The binder covers a patch formed by a helix, the loop leading into it and a nearby strand and loop, where nonpolar side chains lie among charged ones. This surface belongs to 2-amino-4-hydroxy-6-hydroxymethyldihydropteridine pyrophosphokinase from Balneolales.

Target sequence: MAQVVVALGSNLGDRRAHLASAKAFLSTLSSTPVAASAIYETEPVGEISTRTYFNAVCSFRTDLPPFSLLEQLKMYENHHGRDAEAPRWSNRTIDLDIIDYDRMVIARQRLHVPHPEYSKRLFVLCPLQEIHPDWTDLRTGRTIDEMITVSPKIEVFKTDLNW

Starting design, a helical minibinder of 93 residues: NEEEEVEEELEELREEVKEEAEELMKEEDDEVSQEYLAEMIDMMEKGATLAQILRIFQAILQSPKASPALKKLVKNLLSKLLKIIKKAAKAAQ

Predicted starting complex, target first:
């Protein structure tokens, strides 16, 4: 079994419900209970969207190898309202990104783990820090605190929402 | 004993999966199917468990992008896998 970390985001519709449904889906891929962060609310930055994002991180163990995991996440996204023809910066029902797979760096044509931009995204780093306060970046060796300090500043708020 | 027999059959299955995946890769034009085949080969080389093999086979069969040839290969191998799983379950009784 591999230990994995998946980042979740939603800025369309009932954002909390979309995150909750995605967590339930991740539970079907997991051999262990899914560990989840709180939901964080993030102000939109540099996009045409006026809706805030809800973001969270889940950690679990899986028997799926990395590419198969990615494809399962993509299938879920497409089934649950991701318009494959829409621009990637458009509003989204649910986004699922692999942040870590068994502490491996994977760089293949169709699979990049950790997600290349995660270390610069407070909306990933804040929930990640909550569940993995001792996290280090595989590519640079930076701590989660260091990555948060140098990341572009955006407003990220921890919510009290149940999910 | 039955546990040793299950392990021998699992190793034989790993070799068969690897060999058949390698052969199909030579003919397969689809990029997604190529990635699944590469992943199957890597898993077998790393000594995939019965549970891990079952899980990737299920994922491939559920995939709308996996080629018909890959799905046919997986279906044939799945029948062999299920026989080993059944034998392993009996050995655990």
């Amino acid at each position: 079994m591999a230990q994995v970390v998946v980042a979740l985001g939603s800025n369309l519709g009932d954002r909390r419900a979309h995150l909750a449904s995605a967590k339930a889906f991740l539970s079907t891929l997991s051999s262990t209970p899914v560990a989840a962060s709180a939901i964080y609310e993030t102000e939109p930055v540099g996009e045409i969207s006026t809706r805030t994002y809800f973001n969270a991180v889940c950690s679990f163990r899986t028997d799926l190898p990395p590419f198969s995991l990615l494809e399962q996440l993509k299938m879920y996204e497409n089934h649950h309202g991701r318009d494959a023809e829409a621009p990637r910066w458009s509003n989204r029902t649910i986004d699922l990104d692999i942040i870590d797979y068994d502490r491996m760096v994977i760089a293949r044509q169709r699979l990049h783990v950790p997600h290349p931009e995660y270390s610069k995204r407070l909306f990933v780093l804040c929930p990640l820090q909550e569940i993995h306060p001792d996290w280090t970046d595989l590519r640079t060796g930076r701590t989660i605190d260091e990555m948060i300090t140098v990341s572009p500043k955006i407003e990220v708020f921890k919510t009290d929402l149940n999910w | 004993n039955e546990e040793e027999e299950v392990e021998e059959e699992l190793e034989e299955l790993r070799e068969e999966v690897k060999e058949e995946a390698e052969e199909l890769m030579k003919e397969e034009d689809d990029e997604v199917s190529q990635e699944y085949l590469a992943e199957m080969i890597d898993m077998m080389e790393k000594g995939a468990t019965l549970a891990q093999i079952l899980r990737i086979f299920q994922a491939i069969l559920q995939s709308p992008k996996a080629s018909p040839a890959l799905k046919k290969l997986v279906k044939n191998l799945l029948s062999k896998l299920l026989k080993i799983i059944k034998k392993a379950a009996k050995a655990a009784q």

All structures and binding outcomes here come from prediction, and none from measurement. The binder meets the target mainly through its second and third helices and an adjoining loop. Each variant makes replacements in the current lead, initially the starting design, and is compared with it.

With alanine in place of Glu31 and tyrosine in place of Gln62, predicted affinity decreases sharply. Alanine cannot keep Glu31's salt bridge to target Arg110, while the tyrosine gives up a hydrogen bond to target Gln72 and only grazes target Met75. Either lost polar link could be responsible.

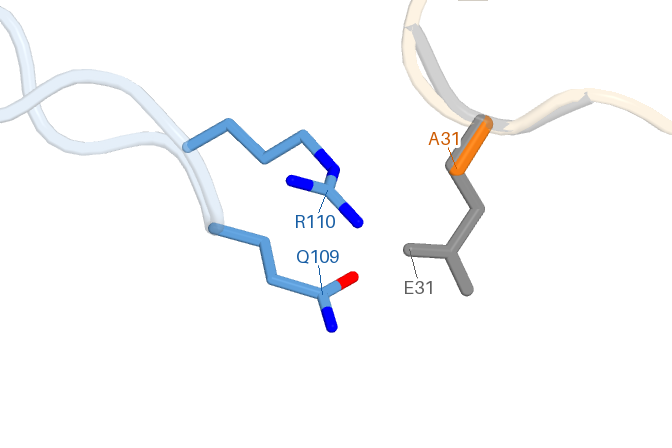
Alanine (orange) in place of binder Glu31 (gray), with target Gln109 and Arg110 (blue). Only one of the repeated predictions is pictured each time, with dashes for its possible hydrogen bonds; a bond that most other predictions lack is treated as absent in the text.

Arginine in place of both Glu31 and Glu39 brings a large predicted loss. In the current lead, these glutamates pair with target Arg110 and Arg108, respectively, and Glu39 also hydrogen-bonds to the backbone of target Phe67 and Ser68. The variant has no reliable placement, plausibly because positive charges now face each other.

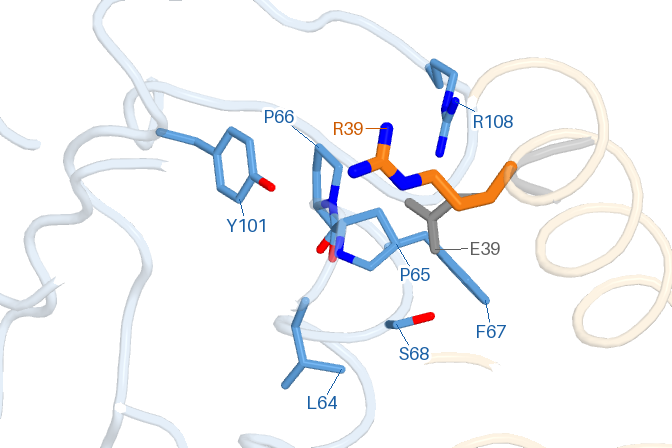
Arginine in place of binder Glu39, overlaid on the earlier pose, with target Pro65, Phe67, Ser68 and Arg108.

Arginine in place of Tyr36, with histidine in place of Lys65, is expected to hurt greatly. Tyr36 rests against target Phe67, Ser68 and Glu71, and Lys65 forms a salt bridge with that glutamate. The new contacts are uncertain, but losing the aromatic packing or the charge pair could explain the result.

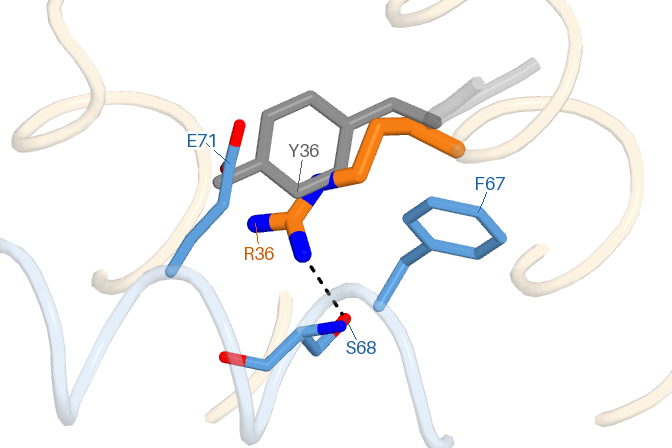
Arginine in place of binder Tyr36, with target Phe67, Ser68 and Glu71.

Tyrosine in place of Glu35 and proline in place of Glu39 are predicted to diminish binding severely. Both glutamates touch target Phe67 and pair with target Arg108, and no dependable pose emerges without them. Besides removing a charge, proline may distort the binder's second helix.

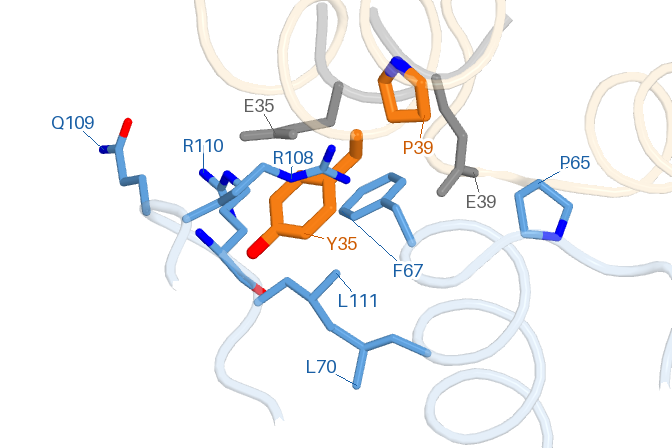
Tyrosine in place of binder Glu35 and proline in place of Glu39, overlaid on the earlier pose, with target Phe67 and Arg108.

A variant with glutamine in place of Tyr36 and asparagine in place of Gln52 is expected to be a much weaker binder. Its position on the target is unresolved. Glutamine lacks the ring that meets target Phe67, and asparagine may be too short to keep Gln52's contact with target Asp63.

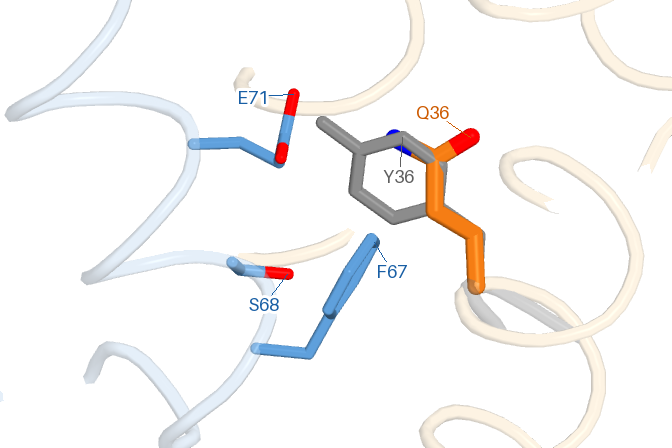
Glutamine in place of binder Tyr36, overlaid on the earlier pose, with target Phe67, Ser68 and Glu71.

Leucine in place of Tyr36 and aspartate in place of Glu39 give a large predicted loss. The new contacts cannot be trusted. Aspartate keeps the charge but, one carbon shorter, may miss the backbone of target Phe67 and Ser68, while leucine offers less packing surface than tyrosine.

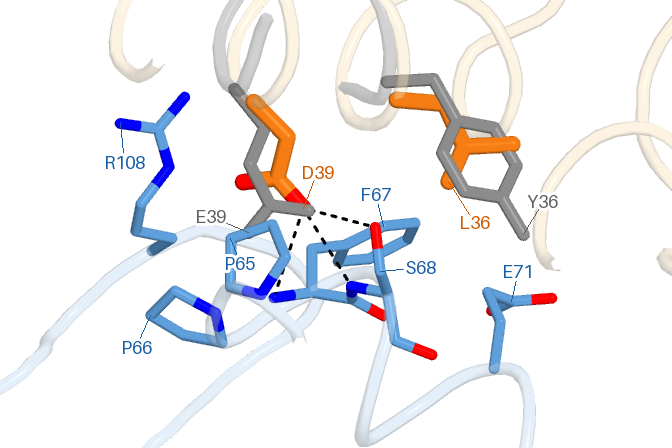
Leucine in place of binder Tyr36 and aspartate in place of Glu39, with target Phe67, Ser68, Glu71 and Arg108.

With histidine in place of Arg55 and methionine in place of Ile56, predicted affinity decreases steeply. On the binder's third helix, Arg55 lies against target Asp63 and Leu64, and Ile56 against target Pro65. The replacements may fit this loop poorly, though the modelled complex is too uncertain to show how.

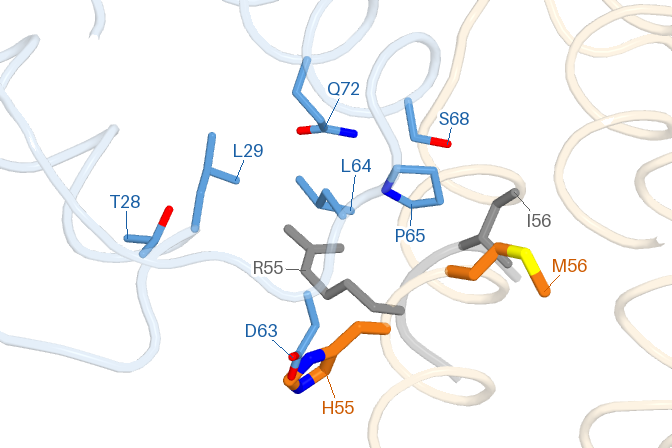
Histidine in place of binder Arg55 and methionine in place of Ile56, with target Asp63, Leu64 and Pro65.

Methionine in place of Glu35 and arginine in place of Ala51 are predicted to boost binding. Methionine gives up the salt bridge to target Arg108 but stays against target Phe67, a suitable partner for a nonpolar chain. Where alanine hardly reaches target Asp63, arginine packs against it and forms a salt bridge. Either change could outweigh the lost contact between binder Arg55 and target Leu64. This variant becomes the current lead.

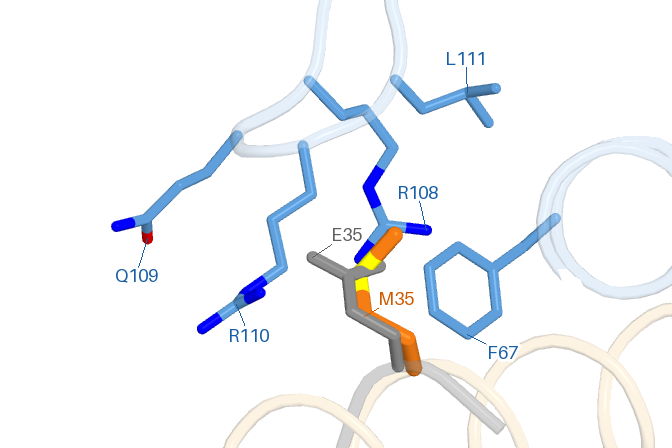
Methionine in place of binder Glu35, with target Phe67, Arg108 and Arg110.

Leucine in place of Tyr36, with serine in place of Ile56, is expected to hurt. Leucine keeps contact with target Phe67 but loses Ser68 and Glu71, and the new serine leaves target Pro65 and merely brushes Leu64. Added contacts from binder Glu31 and Met35 around target Gln109 apparently do not compensate.

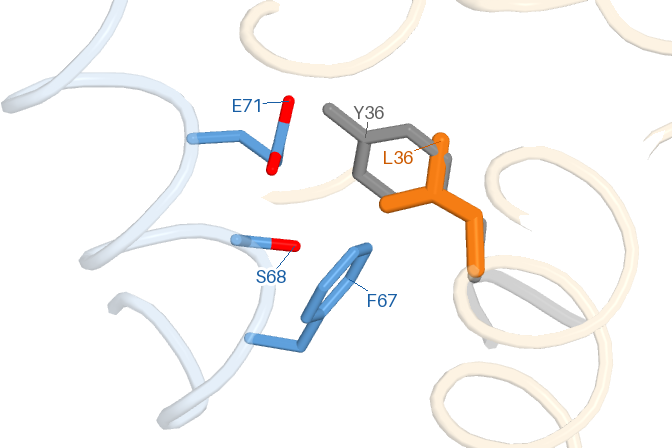
Leucine in place of binder Tyr36, with target Phe67, Ser68 and Glu71.

Serine in place of Asn1 and aspartate in place of Pro64 leave predicted affinity about the same. Binder position 1 has no lasting target contact either way. The aspartate trades proline's packing against target Met75 for a hydrogen bond to target His79, perhaps an even exchange. Neither replacement is kept.

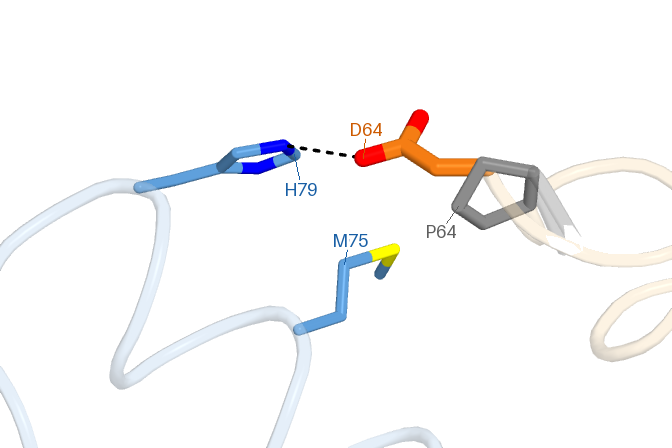
Aspartate in place of binder Pro64, with target Met75 and His79.

Leucine in place of Tyr36 and glutamate in place of Ala38 produce a predicted loss. Position 38, previously out of steady contact, gains a salt bridge to target Arg108, and binder Val32 and Met35 now touch target Arg110. However, leucine again reaches only target Phe67, and binder Lys65 loses its salt bridge to target Glu71, suggesting a looser hold on the target helix.

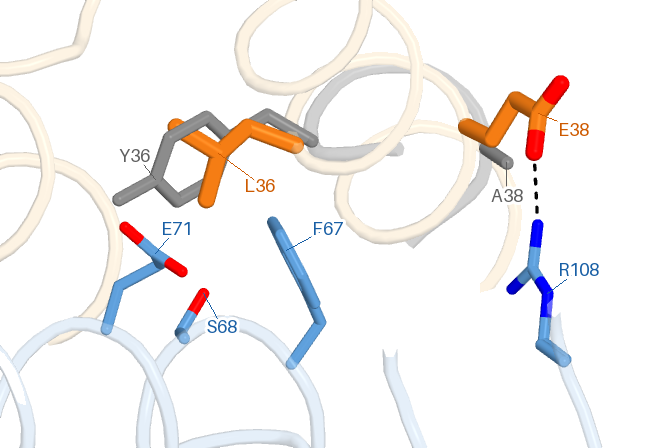
Leucine in place of binder Tyr36 and glutamate in place of Ala38, with target Phe67, Glu71 and Arg108.

Alanine in place of Tyr36 and lysine in place of Gln52 are expected to make a far weaker binder. No convincing pose is found. Lysine could in principle pair with target Asp63, which Gln52 touches, but alanine probably leaves a gap over target Phe67, Ser68 and Glu71.

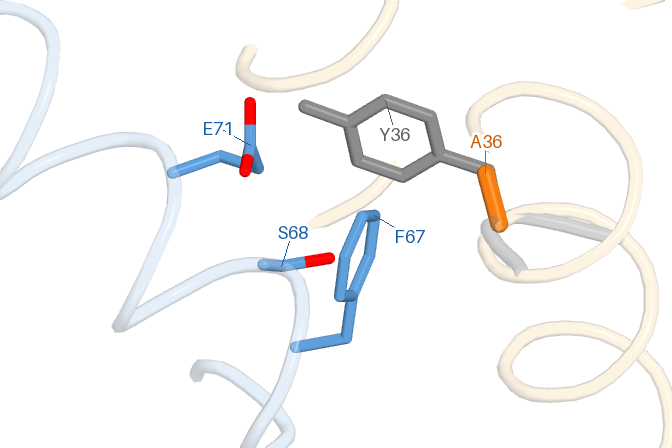
Alanine in place of binder Tyr36, overlaid on the earlier pose, with target Phe67, Ser68 and Glu71.

With methionine in place of Ile56 and phenylalanine in place of Pro64, predicted affinity decreases greatly. Methionine still meets target Pro65, whereas phenylalanine loses proline's contact with target Met75 and finds no stable alternative. These modest contact changes do not explain so large an effect.

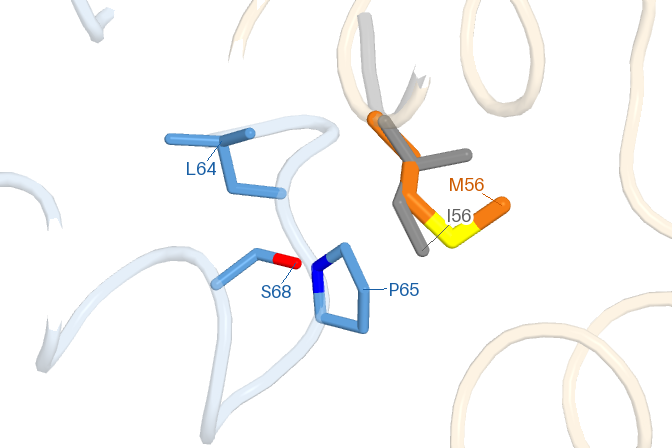
Methionine in place of binder Ile56, with target Leu64, Pro65 and Ser68.

Serine in place of Ile56 and histidine in place of Leu81 yield a predicted gain. Serine here keeps the contact with target Pro65, and binder Arg55 regains target Leu64. Position 81, on the binder's fourth helix, has no persistent target contact before or after. A smaller residue at 56 may let the third helix settle, but serine also accompanies a predicted loss alongside Leu36, so the cause remains open. Both replacements enter the current lead.

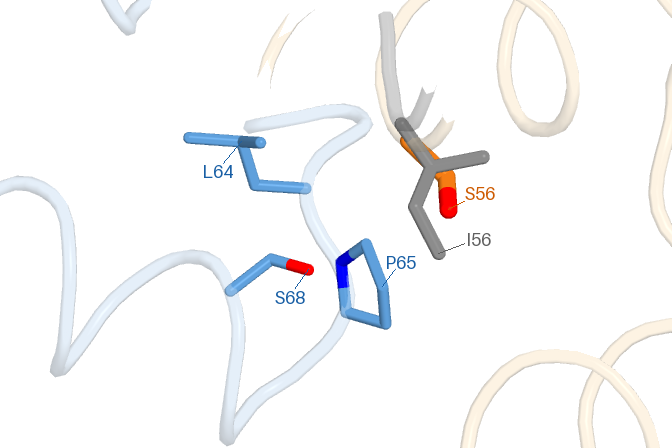
Serine in place of binder Ile56, with target Leu64, Pro65 and Ser68.

Aspartate in place of Pro64 and methionine in place of Lys86 leave predicted binding essentially unchanged. Proline's packing against target Met75 gives way to glancing contact with Met75 and His79, while binder position 86 stays outside the interface. The current lead is retained.

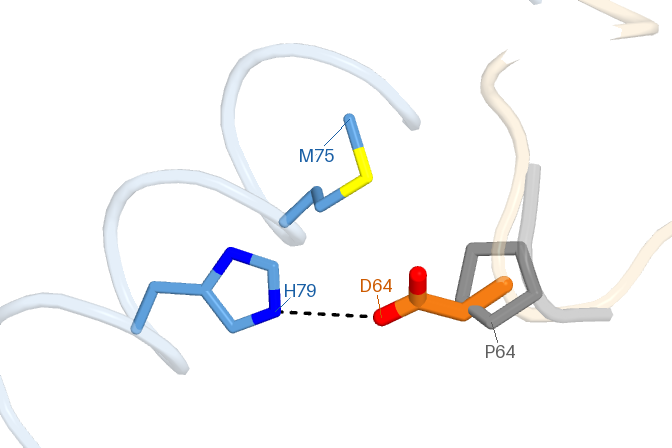
Aspartate in place of binder Pro64, with target Met75 and His79.

The best design overall carries Met35, Arg51, Ser56 and His81. Its interface is confidently modelled, and it is expected to be a much stronger binder than the starting design.

Final sequence: NEEEEVEEELEELREEVKEEAEELMKEEDDEVSQMYLAEMIDMMEKGATLRQILRSFQAILQSPKASPALKKLVKNLLSKHLKIIKKAAKAAQ

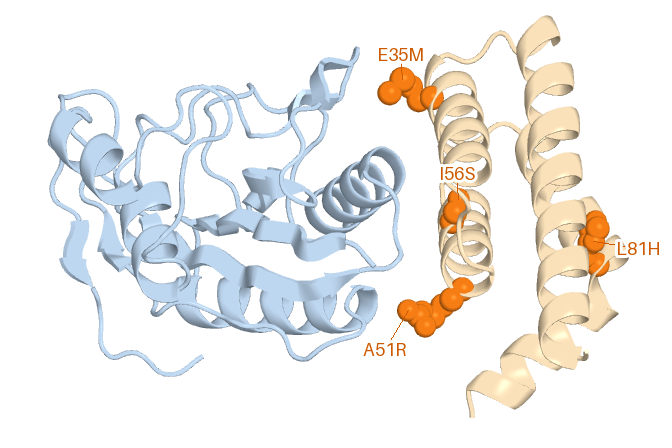
The final complex, with the target pale blue, the binder pale orange and side chains that differ from the start as orange spheres.

The predictions favor a binder centered on target Pro65, Phe67 and Ser68. Binder position 36 supplies a tyrosine that spans from target Phe67 to Glu71, and position 39 a glutamate that hydrogen-bonds to the target backbone and Ser68. Nonpolar binder residues surround them, with Val32 and Met35 on target Phe67 and Met43 on target Pro65. At the edges, complementary charges appear useful: binder Glu31, Arg51 and Lys65 pair with target Arg110, Asp63 and Glu71, respectively. Binder Arg55 and Gln62 are also worth keeping, and position 64 tolerates aspartate.

Met35 with Arg51, and Ser56 with His81, are favored as pairs, since no replacement is tested alone. With the same caution, the predictions argue against replacing binder Tyr36 or Glu39, removing the negative charge at 31, or placing methionine at 56 or phenylalanine at 64.